The binder in this study, a nanobody, covered a surface of the HigA family addiction module antitoxin from Alteromonas that had two parts. One was the extended N-terminal segment, whose backbone was available for strand pairing. The other was a neighbouring patch of helices, where hydrophobic side chains lay among several arginines.

Target sequence: MTMTRNKQLPVKHPGHVFRERVLNRKGMTISEAAKKLRIYRQYLKNFTEGKAPITVSLASNIALFTGISVEFWVRLQSTYDVYMNSRYHA

Starting nanobody: QVQLVESGGGLVQTGDSLRLSCAASGRTSDLWAMGWFRQAPGKERELVAAIAFDAGILYYADFAKGRFTISRDNAKNMLYLRMSSLKPEDTAVYYCAASDELGFADRRENYNYWGQGTQVTVSS

Folding the sequences together gives this model.
């Protein structure tokens, strides 16, 4: 199996994916999620707004909360980082 | 619910090109990923190519890399597979598939919507 990155395809920040596909679908507020994730509200808010990257620690907490692996969340961040770099050099 | 309808299959000769189309309807705004799978007689259904939309990642099976191109027309809710340099071993039923849940798009078990399939037959 070969995975490739198409630099022309848009890529969402993993925080936007988390907000849209997890929090919004559950009808969960930032405050509720921060409590369940055991992290500071402002940190989660920054992440969901695309202002802070995912860390391995945050990915681990989100993976426990969602049942979606740490690898998946880390891959979203790395793909986003490559996408942002390619936009500035394309 | 999401419905998927494939078209564009047929009988072609070795070396030919063919474009498969998949029309998606229903609750398509929730889709995370779409892909093409194929199944030859006596074999398991296998990934050909997939797109994880918000992640901007394309997946290609090794046999497809360099010969097949997956693409999407979001405005029309269409998924395409352009196949070139076709070989007899590409003969199979090709299925369009979609997922509305987060997950790696190259894993068959992550897809919960399937089309009926379209036959592609490549003669020598």
């Amino acid at each position: 199996m070969t995975m490739t990155r198409n630099k022309q395809l848009p890529v969402k920040h993993p925080g936007h994916v988390f907000r849209e596909r997890v929090l919004n679908r559950k009808g969960m507020t930032i405050s509720e999620a921060a409590k369940k994730l055991r992290i500071y509200r402002q940190y989660l808010k920054n992440f969901t707004e695309g202002k802070a990257p995912i860390t391995v620690s945050l990915a681990s907490n989100i993976a426990l909360f969602t049942g979606i692996s740490v690898e998946f969340w880390v891959r979203l961040q790395s793909t986003y980082d490559v996408y942002m770099n390619s936009r500035y050099h394309a | 619910q999401v419905q998927l309808v494939e078209s564009g299959g047929g009988l072609v000769q070795t070396g030919d090109s063919l474009r498969l189309s998949c029309a998606a309807s229903g609750r398509t705004s929730d889709l995370w990923a779409m892909g093409w799978f194929r199944q030859a007689p006596g074999k398991e259904r296998e990934l050909v190519a997939a797109i994880a939309f918000d992640a901007g990642i394309l997946y290609y099976a090794d046999f497809a890399k360099g010969r097949f191109t997956i693409s999407r027309d979001n405005a029309k809710n269409m998924l395409y597979l352009r196949m070139s340099s076709l070989k007899p071993e590409d003969t199979a039923v090709y299925y369009c598939a979609a997922s509305d849940e987060l997950g790696f798009a190259d894993r068959r078990e992550n897809y919960n919507y399937w089309g009926q399939g379209t036959q592609v037959t490549v003669s020598s």

Every structure and every effect on binding described here was computed, and none was measured. Residues are numbered sequentially along each chain, without an antibody numbering scheme. Each round made one or more substitutions in the best binder so far, called the reference, and was judged against it.

In the starting model, the binder's L58 and Y60 paired through their backbones with target T4 and T2. Binder D54 formed salt bridges with target K12 and R21, while L102 and F104 of CDR3 rested on the helices around target F72.

## Round 1: position 106

The first substitution was D106→M in CDR3, where the aspartate lay against target M1. For this binder, the change was predicted to be binding-neutral, and it was not kept. Methionine touched the same residue, while binder D62 lost a hydrogen bond to target T2. A hydrophobic partner apparently offered little at this chain end, which may be too mobile to reward closer packing.

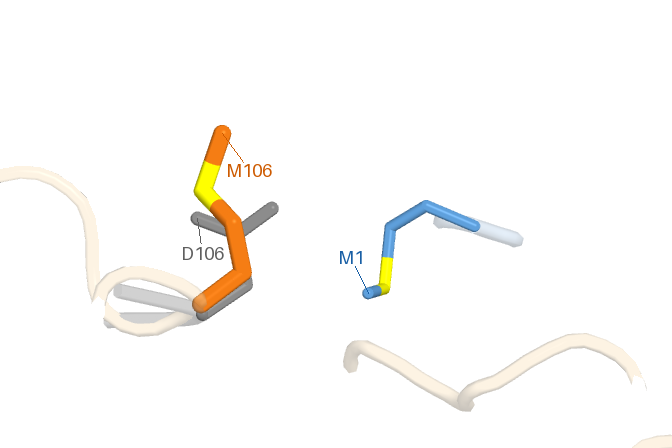
D106→M beside target M1, with the old side chain in gray, the new one in orange and the target in blue. Only one of the repeated predictions is pictured each time, with dashes for its possible hydrogen bonds; a bond that most other predictions lack is treated as absent in the text.

## Round 2: position 52

A52→D replaced a CDR2 alanine that had no lasting contact with the target. Owing to this substitution, the complex was predicted to strengthen, and the variant became the reference.

The aspartate made no lasting contact either, but its surroundings shifted. Binder D54 gained packing against target V17, and binder Y59 a hydrogen bond to target R75. In CDR1, L31 lost its backbone hydrogen bond to target R21, and W32 left target V17 and F72. The benefit was probably indirect, arising from a reshaped loop or from added negative charge near a basic surface.

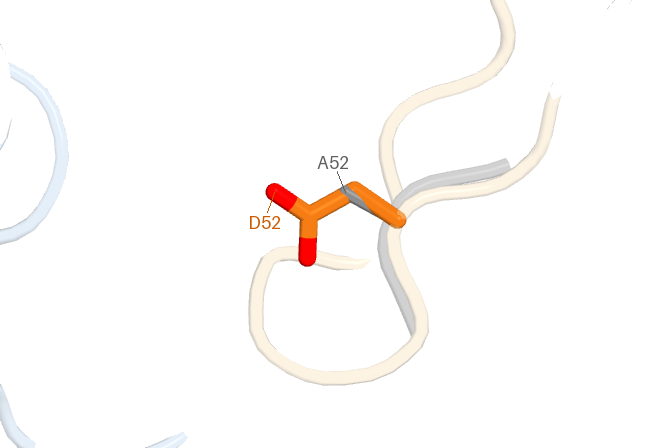
A52→D, with no target residue close enough to be drawn.

## Round 3: position 58

L58→M altered a CDR2 residue whose backbone paired with target T4. Were the binder to adopt it, no real change in binding would be expected, so leucine stayed. Methionine preserved the pairing and reached target N6, while binder A55 and I57 picked up contacts with target R5. The position seemed to serve mainly through its backbone, which either side chain could support.

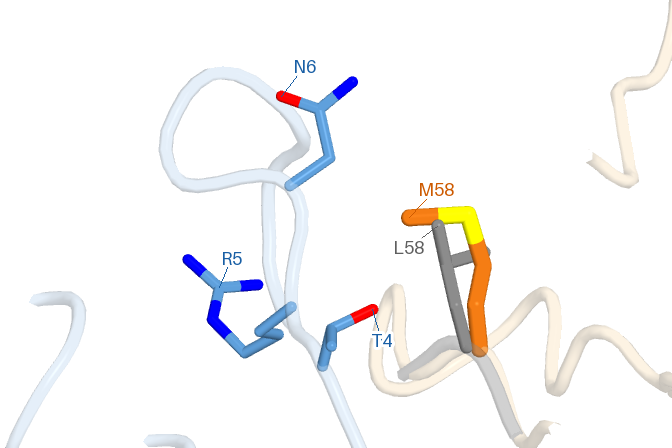
L58→M with target T4, R5 and N6.

## Round 4: positions 29 and 103

S29→Y in CDR1 was combined with G103→K in CDR3. The serine only grazed target R21, and the glycine only grazed target F72. In this binder, the pair was predicted to hinder binding and was discarded.

Both new residues remained marginal to the interface. Binder L31 and W32 recovered their contacts with target R21 and F72, respectively, but binder L102 lost target V17. Replacing the flexible glycine next to L102 may have disturbed the loop, although this round could not separate the two substitutions.

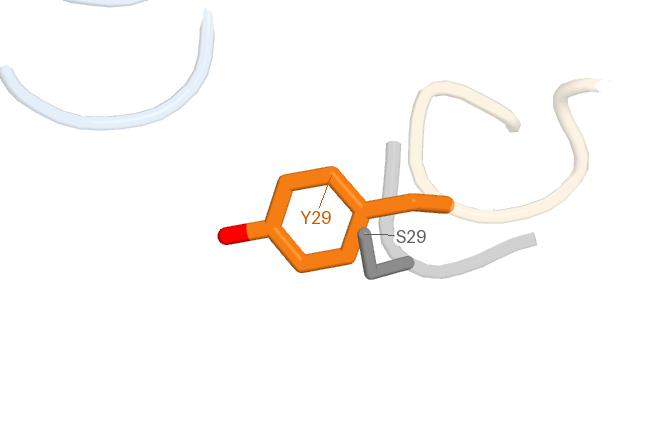
S29→Y, with no target residue near enough to appear.

## Round 5: position 104

F104→W changed the CDR3 ring that rested on target E71, F72 and R75. With this substitution, the modelled complex strengthened, giving a new reference. Tryptophan touched the same residues, so the gain probably came from covering them better. An indole offers a broader face than a phenyl ring to both an aromatic neighbour and an arginine side chain.

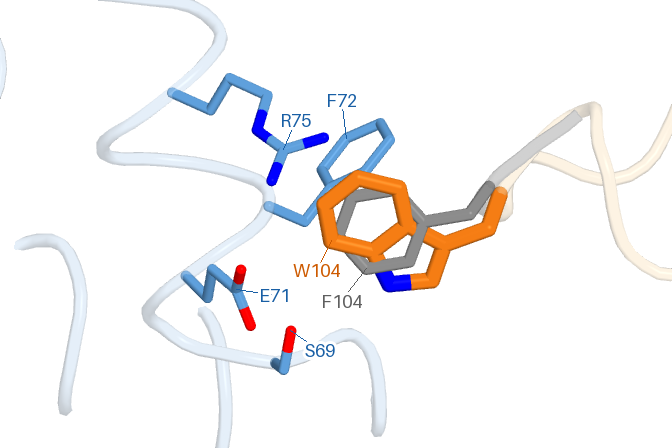
F104→W with target S69, E71, F72 and R75.

## Round 6: positions 30 and 104

D30→K was made together with W104→I. The CDR1 aspartate had a backbone hydrogen bond to target R21, and the tryptophan covered target E71, F72 and R75. Were the binder to take on both, the predicted result would be a large loss of binding, and neither was retained.

Lysine kept the backbone bond, but isoleucine reached only target F72. Binder D100 also lost a salt bridge with target R25, and binder L102 lost target W73. Reduced coverage of the helix and a positive charge near the target's arginines were both plausible causes.

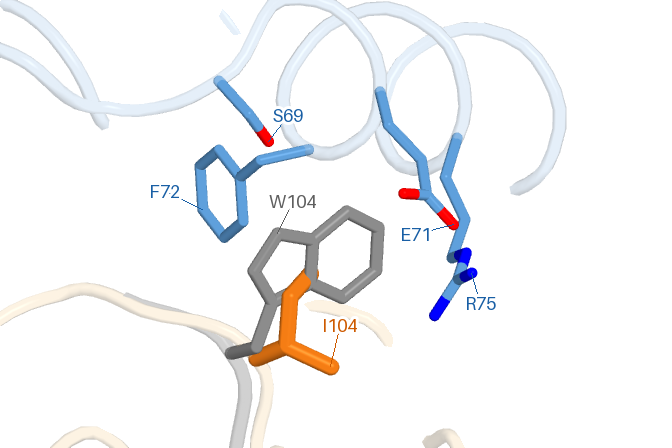
W104→I with target S69, E71, F72 and R75.

## Round 7: positions 57 and 107

I57→W in CDR2 was paired with R107→K in CDR3. The isoleucine touched only target M3, and the arginine had no persistent target contact. For this binder, the combination was predicted to help binding, and both substitutions were carried forward.

W57 spanned target M3 and R5 in the N-terminal segment and F72, R75, L76 and T79 on the helix, forming a hydrogen bond with T79. K107 stayed out of contact. Elsewhere, binder L31, W32 and A55 gained contacts, while L58 lost target N6. A ring bridging both parts of the surface was the likelier source of the gain, though it was not tested alone.

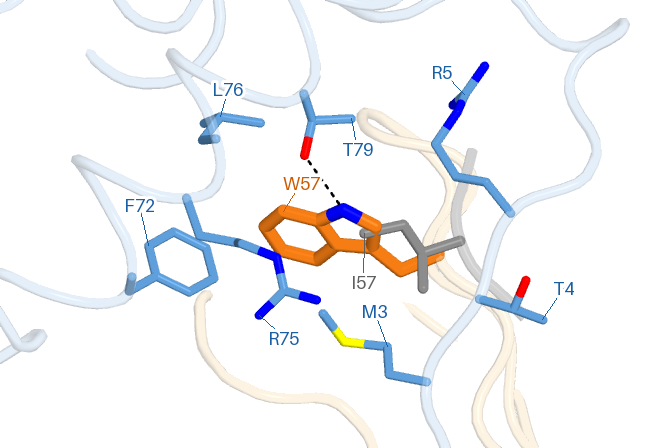
I57→W among target M3, T4, R5, F72, R75, L76 and T79.

## Round 8: position 59

Y59→Q removed a CDR2 ring that lay on target M1 and M3. After this substitution, the complex was predicted to hold much as before, and the reference stood. Glutamine retained target M3 but not M1, and binder W32 lost its packing against target R21. The ring's contact with the terminal methionine seemed to be worth little.

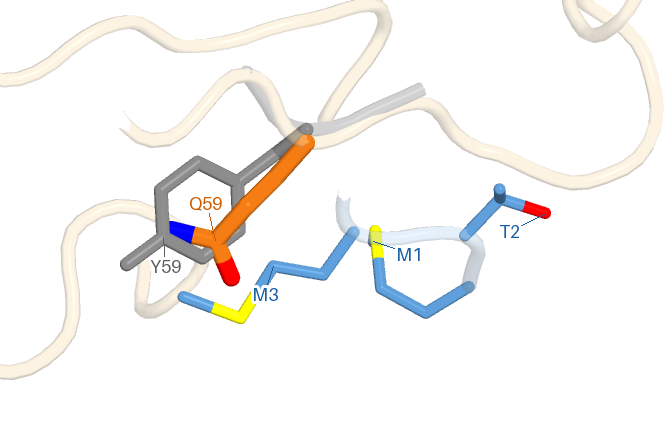
Y59→Q with target M1, T2 and M3.

## Round 9: positions 104 and 106

W104→T and D106→T were introduced together. The tryptophan now touched target M3 as well as E71, F72 and R75, and the aspartate lay against target M1. Were the binder to carry both threonines, a loss of binding would be expected, so they were dropped.

T106 still touched target M1, but T104 had no stable contact. Binder W57 gained target T4 while losing F72 and R75, and binder W32 also lost target F72. These changes pointed toward the missing ring at position 104, without excluding a contribution from position 106.

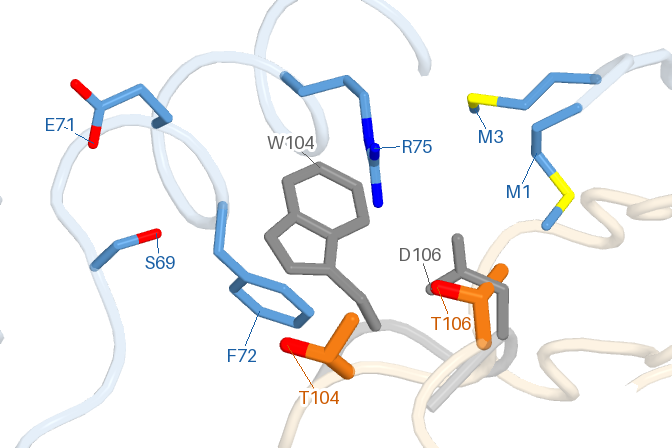
W104→T and D106→T with target M1, M3, S69, E71, F72 and R75.

## Round 10: position 54

D54→E lengthened an acidic CDR2 side chain. The aspartate formed salt bridges with target K12 and R21, packed against K12 and V17, and shared a backbone hydrogen bond with K12. For this binder, the substitution was computed to hinder binding, and aspartate remained.

Glutamate kept those interactions and added packing against target R21, but its charge came close to target E20. Binder W104 gained a hydrogen bond to target S69, whereas binder W32 lost target R21 and F72, and binder L58 lost target R5. The extra methylene may have brought both repulsion and crowding to a site that the shorter acid already fitted.

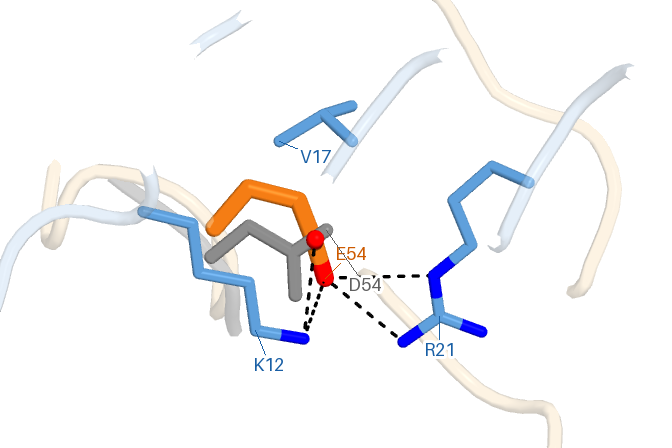
D54→E with target K12, V17 and R21.

## Round 11: position 104

W104→I was now made alone, replacing the ring that covered target M3, E71, F72 and R75. Owing to this substitution, the complex weakened in the prediction, and tryptophan was retained.

Isoleucine merely brushed target E71. As in round 9, binder W57 shifted toward target T4 and away from F72 and R75, suggesting that W104 helped to seat it. Hydrophobicity alone did not appear to replace a broad, flat ring. The larger loss in round 6 hinted at an additional cost from D30→K, although the references differed.

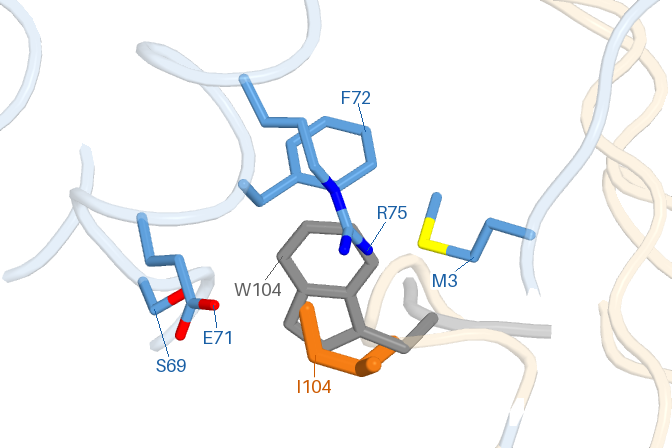
W104→I with target M3, S69, E71, F72 and R75.

## Round 12: position 56

G56→N added a side chain in CDR2, where glycine had only slight contact with target T4, R5 and N6. Were the binder to accept it, predicted binding would be essentially unchanged, and it was not adopted. Asparagine lay against target L9 and formed a hydrogen bond with the backbone of target P10. Those gains may have been offset as binder W32 and W57 left target F72 and binder L31 lost its bond to target R21.

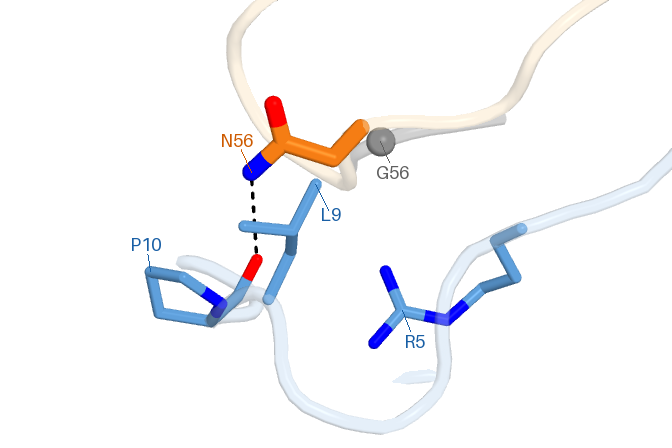
G56→N with target R5, L9 and P10.

## Round 13: position 29

S29→Y was tried by itself, at the serine that skimmed target R21. For this binder, it was predicted to be binding-neutral, so serine stayed. Tyrosine found no lasting partner on the target. This made G103→K the likelier cause of the loss in round 4, though that round had used an earlier reference.

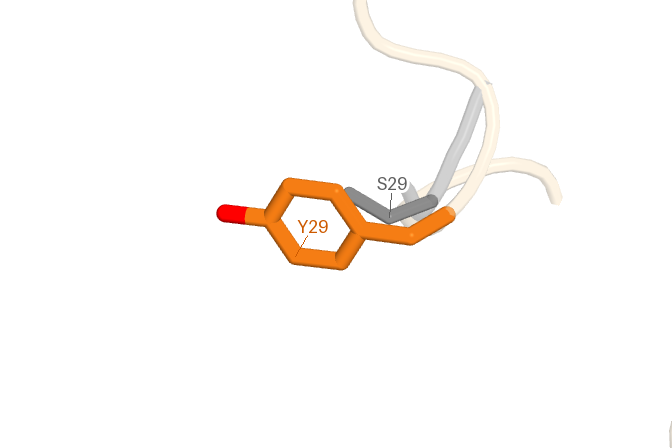
S29→Y, with no target residue within drawing distance.

## Round 14: position 59

Y59→W enlarged the ring lying on target M1 and M3. With this substitution, the modelled complex held about as well as before, and the reference was unchanged. Tryptophan touched the same methionines, while binder W104 lost target M3 and binder D54 gained packing against target R21. Since glutamine had fared similarly, the position seemed tolerant of both size and polarity.

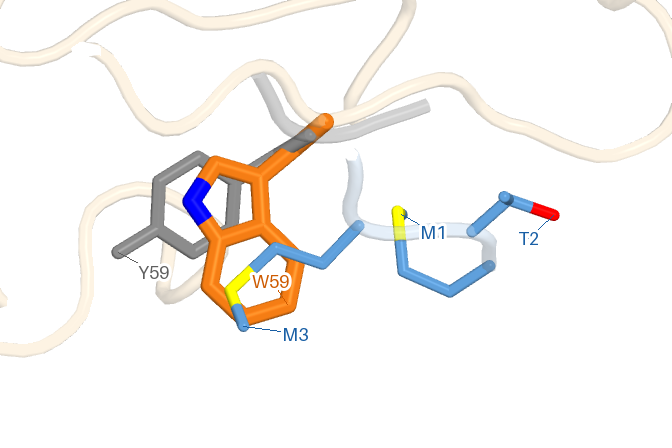
Y59→W with target M1, T2 and M3.

## Round 15: position 32

W32→Y replaced a CDR1 ring that packed against target R21 and F72. Were the binder to take on this substitution, the expected result would be an improvement in binding, and it entered the reference.

Tyrosine kept target R21 and gave up F72, so the contacts did not explain the gain. The tryptophan's contact with F72 had come and gone between models, and the smaller ring may simply have fitted more easily.

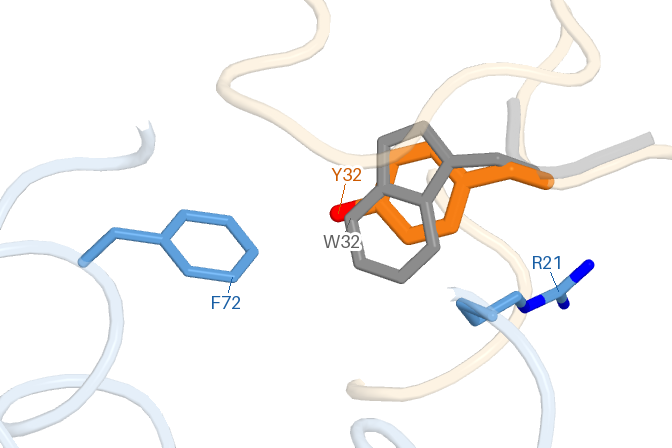
W32→Y with target R21 and F72.

## Round 16: position 56

G56→R replaced the glycine, whose backbone now formed a hydrogen bond with that of target N6. For this binder, the substitution was predicted to hinder binding severely, and it was rejected.

Arginine touched target L9, but the backbone bond disappeared. The adjacent binder W57 gained target T4 and lost F72, R75 and L76. Because asparagine had been tolerated, the likely difficulty was arginine's length, or its positive charge near target R5, dislodging W57 from the helix.

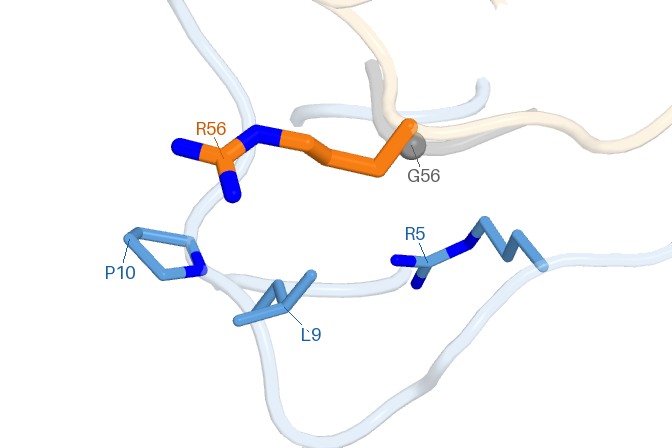
G56→R with target R5, L9 and P10.

## The resulting binder

The best design was the reference established in round 15, carrying W32→Y, A52→D, I57→W, F104→W and R107→K. It was predicted to bind far better than the starting nanobody, and its interface was modelled with confidence.

Final nanobody: QVQLVESGGGLVQTGDSLRLSCAASGRTSDLYAMGWFRQAPGKERELVAAIDFDAGWLYYADFAKGRFTISRDNAKNMLYLRMSSLKPEDTAVYYCAASDELGWADKRENYNYWGQGTQVTVSS

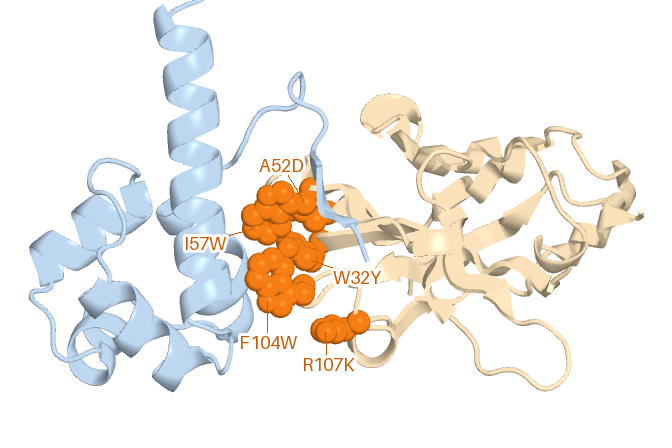
The final complex, with the target in pale blue, the binder in pale orange and the side chains that differ from the start as orange spheres.

## What the target favored

The predictions favored broad aromatic side chains on the helical patch around target F72 and R75. Tryptophan suited binder position 104 best of the residues tried, and tryptophan at 57, introduced alongside K107, linked the helix to the N-terminal segment. Binder L102, never varied, occupied the hydrophobic surface formed by target V17, I68, F72 and W73. Along the N-terminal segment, binder positions 56, 58 and 60 supplied backbone pairing, while side-chain changes at 58, 59 and 106 brought no predicted advantage.

Near target K12 and R21, the models preferred a short acid at binder position 54 and tyrosine over tryptophan at 32. They also favored aspartate at 52, despite its lack of direct contact. They argued against small, non-aromatic residues at 104, a longer acid at 54 and arginine at 56. Designs with lysine at 30 or 103 also fared worse, though only in combination with other substitutions, which suggested caution in adding positive charge opposite this arginine-rich surface.